Engineer: The surface this nanobody covers is made of helices, strands and loops on a nucleotidyltransferase domain-containing protein from a Deltaproteobacteria bacterium.

The target sequence is MRHIISLSSVKAIYLNREELLEELKKACEDALKKFPTIREILLFGSLARGEETGLSDIDLFIVAENLPDNPFERIKPYFDFFADRLKIGIDIIVVNPSEKENFKELLKNSLPLIVRSKEV

The starting nanobody is QVQLVESGGGLVQAGGSLRLSCAASGRTSGISLMGWFRQAPGKERESVAAIEWRNGSAHYADSVKGRFTISRDNSKNTVYLQMNSLKPEDTAVYYCAALVEYFGPPASYEIYWGQGTQVTVSS

Predicted structure:
């Protein structure tokens, strides 16, 4: 029952982790349609580790091709896409495939949400 | 509103070193990236280095990899750029930048810029 969930948008957006992950996977599927250069999307941070609180952001790691060299210019299209679909705070890291290796400690306990199939 | 204050620029001989600092103040709770850009006379502004504020992971332009190191001190909301093995082509105005995320709906972000600090590398 979602009683009193109208008290705070932070508190009331999702009932549980499973509901949030279902919505996130749907958003990732749609992201692959809109952004053909995405190769992977991983969840990291507290939500990936099952340590989330009601104030946790969604921490997304996006591996994509053909990115601007300027990391400050990579984020806008993906941030806008996920922010429109998810109703809580979002932290997004966007890297090309060769840069992913530099983040292996961050991604140690990550949860792969989607991986684009190799073209044959 | 975020204010960025750079320091550490100056004149240095080729092969020398400089350390730039940038302190962020104001509404800093949403900082997700900080970094450095540079603009030489007659050229477009280009990224130099950036650091993910959440975990300290760094990005570098190819032209500076192995020579420049970006780092942070979260307790001071300060980012640093250690510039070693400087070359005349590193001569530019260096700008600090911060990407700040805001809770929605919809969530949004803004990029804030410092005033710039001159770095001049003589041959």
């Amino acid at each position: 029952m979602r009683h009193i969930i109208s008290l705070s948008s932070v508190k009331a957006i999702y009932l549980n982790r499973e509901e949030l992950l279902e919505e996130l996977k749907k958003a990732c599927e749609d992201a692959l349609k809109k952004f053909p250069t995405i190769r992977e999307i991983l969840l990291f941070g507290s939500l990936a580790r099952g340590e989330e609180t009601g104030l946790s952001d969604i921490d997304l790691f996006i591996v994509a091709e053909n990115l601007p060299d300027n990391p400050f210019e990579r984020i806008k299209p993906y941030f806008d896409f996920f922010a429109d679909r998810l109703k809580i705070g979002i932290d997004i890291i966007v890297v090309n495939p060769s840069e992913k290796e530099n983040f292996k400690e961050l991604l140690k306990n990550s949860l792969p949400l989607i991986v684009r199939s190799k073209e044959v | 509103q975020v204010q960025l204050v750079e320091s550490g620029g100056g004149l240095v001989q080729a092969g020398g070193s400089l350390r730039l600092s940038c302190a962020a103040s104001g509404r800093t709770s949403g900082i997700s990236l900080m970094g450095w850009f540079r603009q030489a006379p007659g050229k477009e502004r280009e990224s130099v280095a950036a650091i993910e504020w959440r975990n300290g992971s760094a990005h570098y332009a190819d032209s500076v990899k192995g020579r420049f190191t970006i780092s942070r001190d979260n307790s001071k909301n300060t980012v640093y750029l250690q510039m070693n093995s400087l070359k005349p082509e590193d001569t530019a105005v260096y700008y600090c930048a911060a990407l700040v995320e805001y809770f929605g709906p919809p969530a949004s972000y803004e990029i804030y810029w410092g005033q710039g600090t001159q770095v001049t590398v003589s041959s």

What meets what?

Analyst: All structures and outcomes here are computed, and no experiment backs them up. Numbering is sequential along each chain, with no antibody scheme. The binder's CDR1, framework and CDR3 gather around the target's F72. CDR2 reaches target I93, F103 and L106 and the acids D59 and D91, while CDR3 also covers target K76 and F79. Each variant is compared with the parent sequence, the best design up to that point.

Engineer: What do R54I in CDR2 and Y109W in CDR3 do to the binder?

Analyst: The variant ranks far worse. In the parent sequence, R54 forms salt bridges with target D59 and D91, and Y109 rests on target K76 and F79. Isoleucine cannot pair with acids and tryptophan needs more room, so either could be responsible. No reliable pose emerges, and the parent sequence stays.

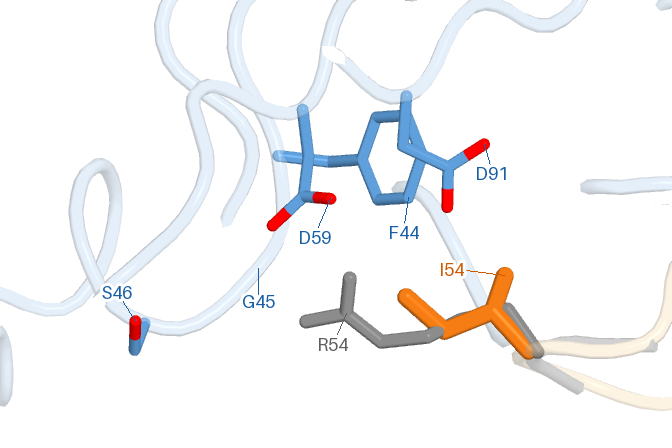
R54I laid onto the parent pose near target F44, D59 and D91, with the old side chain gray, the new one orange and target residues blue. The close-ups each come from a single predicted structure, whose polar contacts are dashed; the text goes by what most predictions agree on, which may be fewer bonds.

Engineer: How about E52Q in CDR2 with Y109V?

Analyst: This is a better predicted binder, and it becomes the parent sequence. Q52 lies against target I93 and F103 just as the glutamate does, and a neutral amide may suit those hydrophobic neighbors better. V109 keeps target F79 but gives up K76, so an aromatic ring seems unnecessary there. Neither mutation can be credited alone.

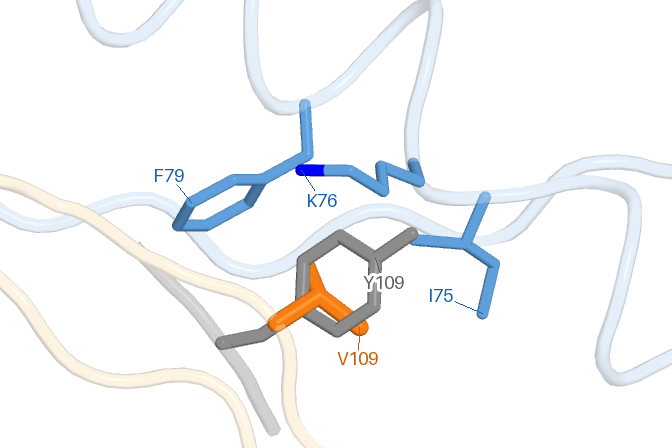
Y109V beside target I75, K76 and F79.

Engineer: And A50I in CDR2 with F103P in CDR3?

Analyst: The pair is predicted to bind more tightly and is carried forward. I50 meets target P71 and F72, as alanine does, but offers them more nonpolar surface. The binder's F103 lies on target K87, I88 and G89, whereas proline only grazes G89, though it may stiffen the loop. Binder H59 also gains a hydrogen bond to the backbone of target D69. Any of these could contribute.

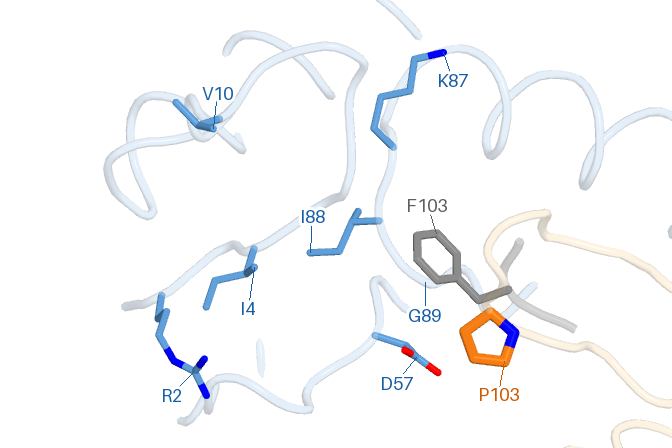
Binder F103P with target residues including K87, I88 and G89.

Engineer: What comes of S32A in CDR1 and E101Y in CDR3?

Analyst: They make a much poorer predicted binder, and both are dropped. S32 brushes target I92, while alanine has no steady contact. E101 sits on target F79, close to the like-charged D91, and hydrogen-bonds to the I92 backbone. Tyrosine keeps F79 and that bond, reaches I75, and both packs and hydrogen-bonds with D91. Binder R54 gains packing on D91 too. However, Q52 loses target F103, R54 loses target L106, and H59 loses its bond to target D69. The local gains may come at the cost of how CDR2 sits.

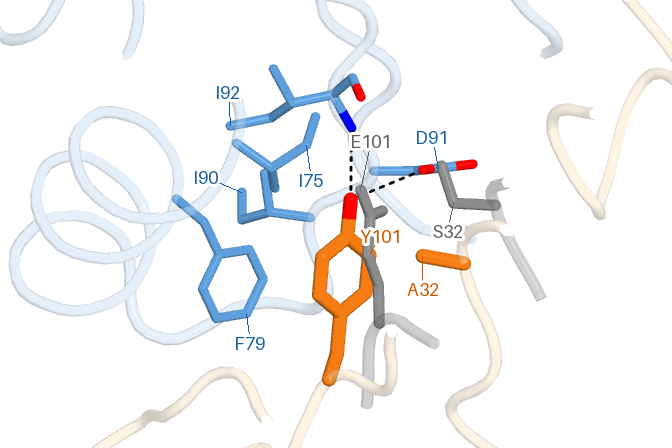
E101Y and S32A near target I75, F79, D91 and I92.

Engineer: What about S57T in CDR2 and S108T in CDR3?

Analyst: Predicted binding is far worse, so the parent sequence stands. S57 lies against target F103, and S108 just skims target F79. Each threonine adds only a methyl group, yet the complex has no dependable pose. Branching near the backbone might disturb either loop, but the contacts do not explain so large a drop.

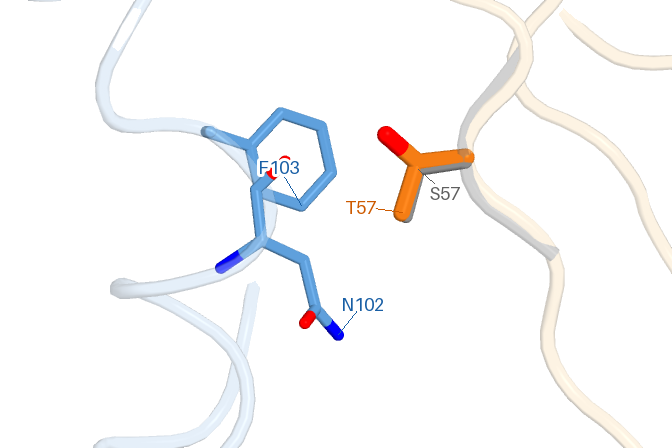
S57T laid onto the parent pose beside target N102 and F103.

Engineer: How does H59Q in CDR2 fare with I111T in CDR3?

Analyst: It ranks much worse and is set aside. H59 packs against target P71 and hydrogen-bonds to the D69 backbone. Glutamine loses that bond and makes only glancing contact with target P71, R74 and E99. T111 still meets target F72, but is smaller and more polar than isoleucine. Both changes plausibly loosen the fit around this nonpolar patch.

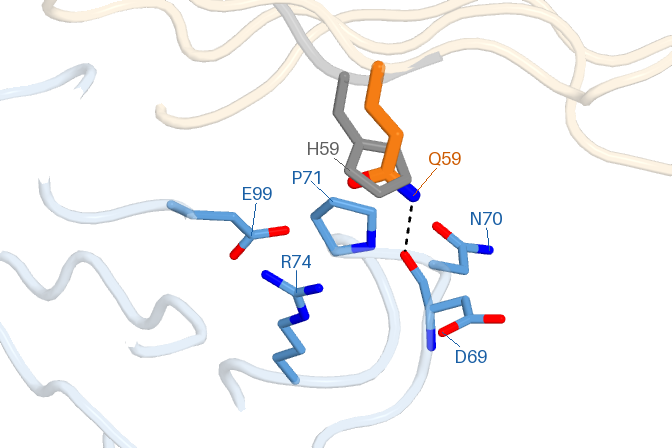
H59Q among target D69, P71, R74 and E99.

Engineer: Suppose the mutations are R54L and S108Q?

Analyst: That variant is predicted to bind far more weakly and is not kept. In this parent sequence, R54 lies along target F44 and L106 as well as pairing with D59 and D91. Leucine could supply nonpolar contact but no charge, and glutamine lengthens a side chain that hardly reaches target F79. With no trustworthy pose, the two effects cannot be separated.

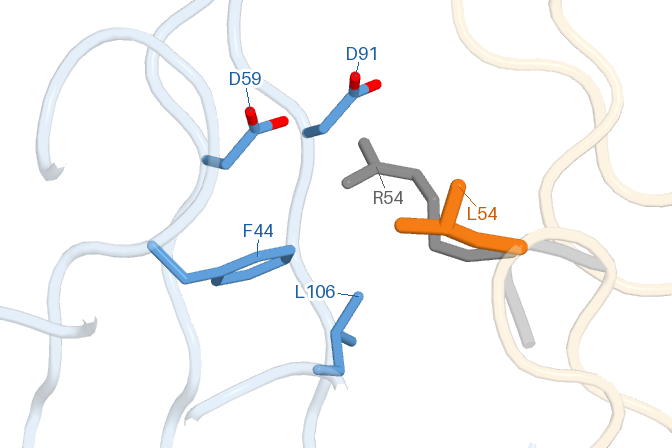
R54L laid onto the parent pose near target F44, D59, D91 and L106.

Engineer: What happens with S32Y and S108W?

Analyst: The result is a far poorer predicted binder, and the parent sequence is unchanged. The serines touch target I92 and F79, respectively, only lightly, and the aromatic replacements yield no convincing pose. Light contact need not mean spare room: large rings could crowd the interface or reshape the loops.

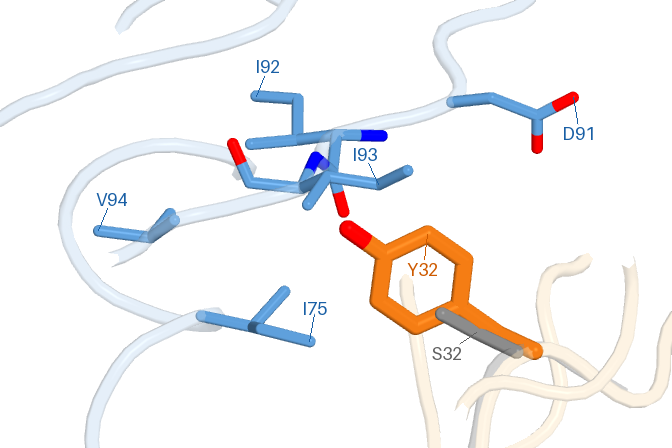
S32Y laid onto the parent pose near target I75, D91, I92 and I93.

Engineer: And A98F with S108L, both in CDR3?

Analyst: This ranks far worse, so neither is adopted. A98 is at the fringe of target F72, and S108 at the fringe of F79. Hydrophobic side chains would seem to suit those rings, but the variant has no reliable placement on the target. Added bulk at either position may upset the shape of CDR3.

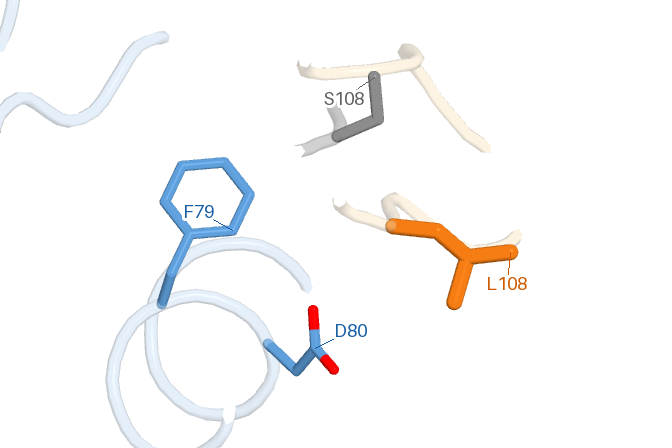
S108L beside target F79 and D80.

Engineer: What does R54Q do alongside S108W?

Analyst: The variant is predicted to bind much worse and is discarded. Again the pose is uncertain. Glutamine can hydrogen-bond, but lacks arginine's reach and charge for target D59 and D91. Isoleucine, leucine and glutamine all fit the idea that the salt bridges matter. Still, each comes with a second mutation, and S108W, next to target F79, also accompanies a large drop when R54 is intact.

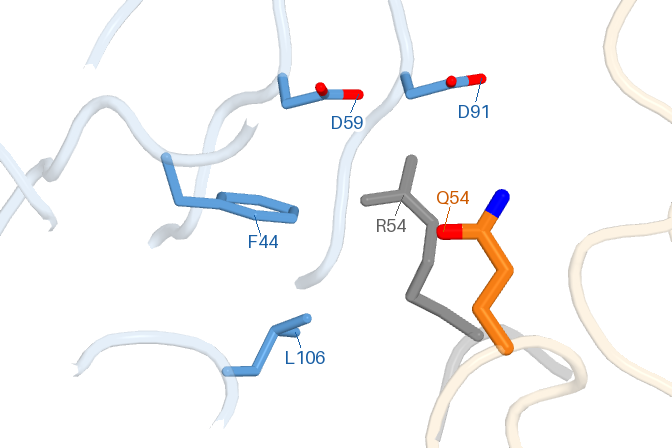
R54Q laid onto the parent pose near target F44, D59, D91 and L106.

Engineer: How about G35E in CDR1 with S57E?

Analyst: Binding is predicted to be far weaker, and the parent sequence holds. G35 only just reaches target F72, and S57 rests on target F103. The glutamates would put bulk and negative charge near aromatic surfaces, where losing water is costly. That remains an inference, since the variant has no dependable pose.

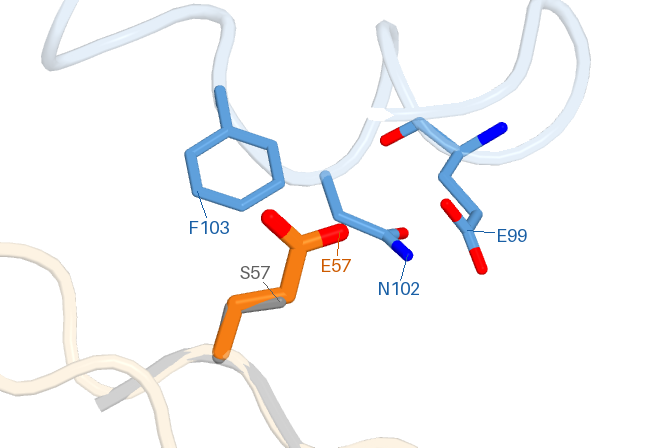
S57E laid onto the parent pose near target E99, N102 and F103.

Engineer: What about A98L and E101L in CDR3?

Analyst: This variant ranks better and becomes the parent sequence. L98, like alanine, only grazes target F72. L101 gives up the hydrogen bond to the target's I92 backbone, but keeps F79 and packs against D91 without the like-charge repulsion. That relief is a plausible reason, although A98L may contribute. Removing the charge is no guarantee, as the variant with tyrosine here shows.

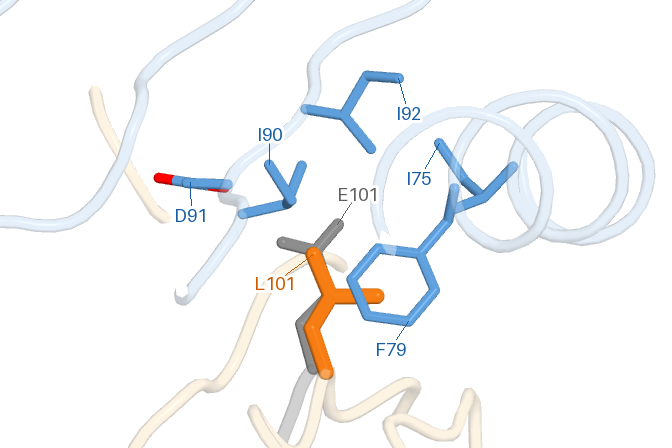
E101L among target I75, F79, D91 and I92.

Engineer: And S32N with L101K?

Analyst: It is a much poorer predicted binder, so both mutations are left behind. N32 goes beyond serine's light touch, hydrogen-bonding to target D91 and the I92 backbone. K101 keeps leucine's contacts with target F79 and D91 and adds I90, but forms no salt bridge. Meanwhile, binder R54 loses its packing on target I93 and L106. As with S32A and E101Y, new contacts near D91 may be unsettling CDR2.

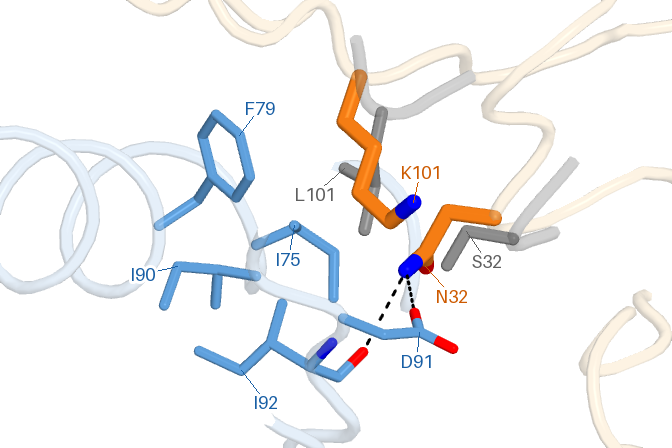
L101K and S32N near target F79, I90, D91 and I92.

Engineer: What follows from I50M and L101I?

Analyst: Together they rank far worse, and neither is retained. M50 keeps target P71 but loses F72, and I101 keeps target F79 but loses D91. The pose shifts, with binder R54 leaving target L106 and V109 leaving target K76, which it touches in this parent sequence. Both replacements are hydrophobic, which suggests that shape matters at one or both positions.

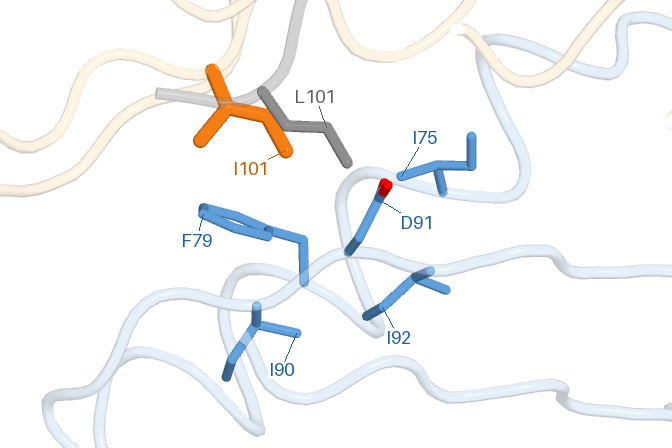
L101I near target I75, F79, I90 and D91.

Engineer: How do L99M and I111F in CDR3 fare?

Analyst: They are predicted to bind far worse, leaving the parent sequence in place. L99 fits against target F72 and I75, and I111 against F72. With the more flexible methionine and the larger phenylalanine, no credible pose appears. The packing around F72 may be too snug for such changes.

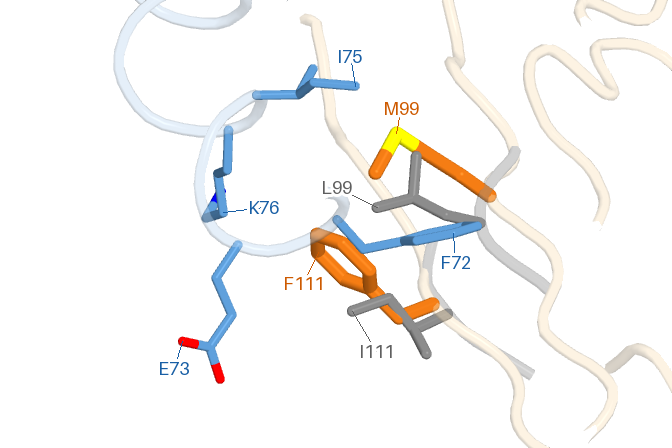
L99M and I111F around target F72, I75 and K76.

Engineer: Which design comes out best overall?

Analyst: The one carrying A50I, E52Q, A98L, E101L, F103P and Y109V. It ranks far better than the start, and its predicted interface is confident.

Its sequence is QVQLVESGGGLVQAGGSLRLSCAASGRTSGISLMGWFRQAPGKERESVAIIQWRNGSAHYADSVKGRFTISRDNSKNTVYLQMNSLKPEDTAVYYCALLVLYPGPPASVEIYWGQGTQVTVSS

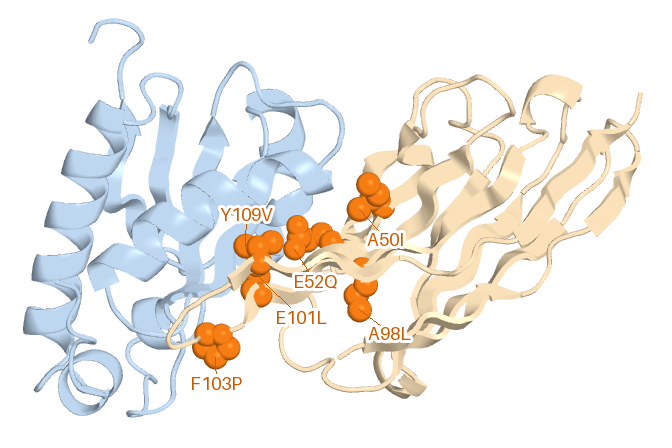
The whole final complex, with the target pale blue, the binder pale orange and side chains that differ from the start as orange spheres.

Engineer: So what does this target want from a binder?

Analyst: The predictions favor close nonpolar packing around target P71, F72 and I75, supplied by binder L33, F37, I50, A97, L99 and I111, with H59 bonding to the target's D69 backbone. Over target F79, they favor modest aliphatic side chains at binder L101, A107 and V109. Against target I93 and F103, they favor the neutral polar group of Q52, N55 and S57. The long, positive R54 suits the target's D59 and D91 while lying along F44, I93 and L106.

They disfavor variants that replace R54 or S32, enlarge G35, S57 or S108, or gain contacts near target D91 while loosening CDR2. Because the mutations come in pairs, each single-position preference remains an inference.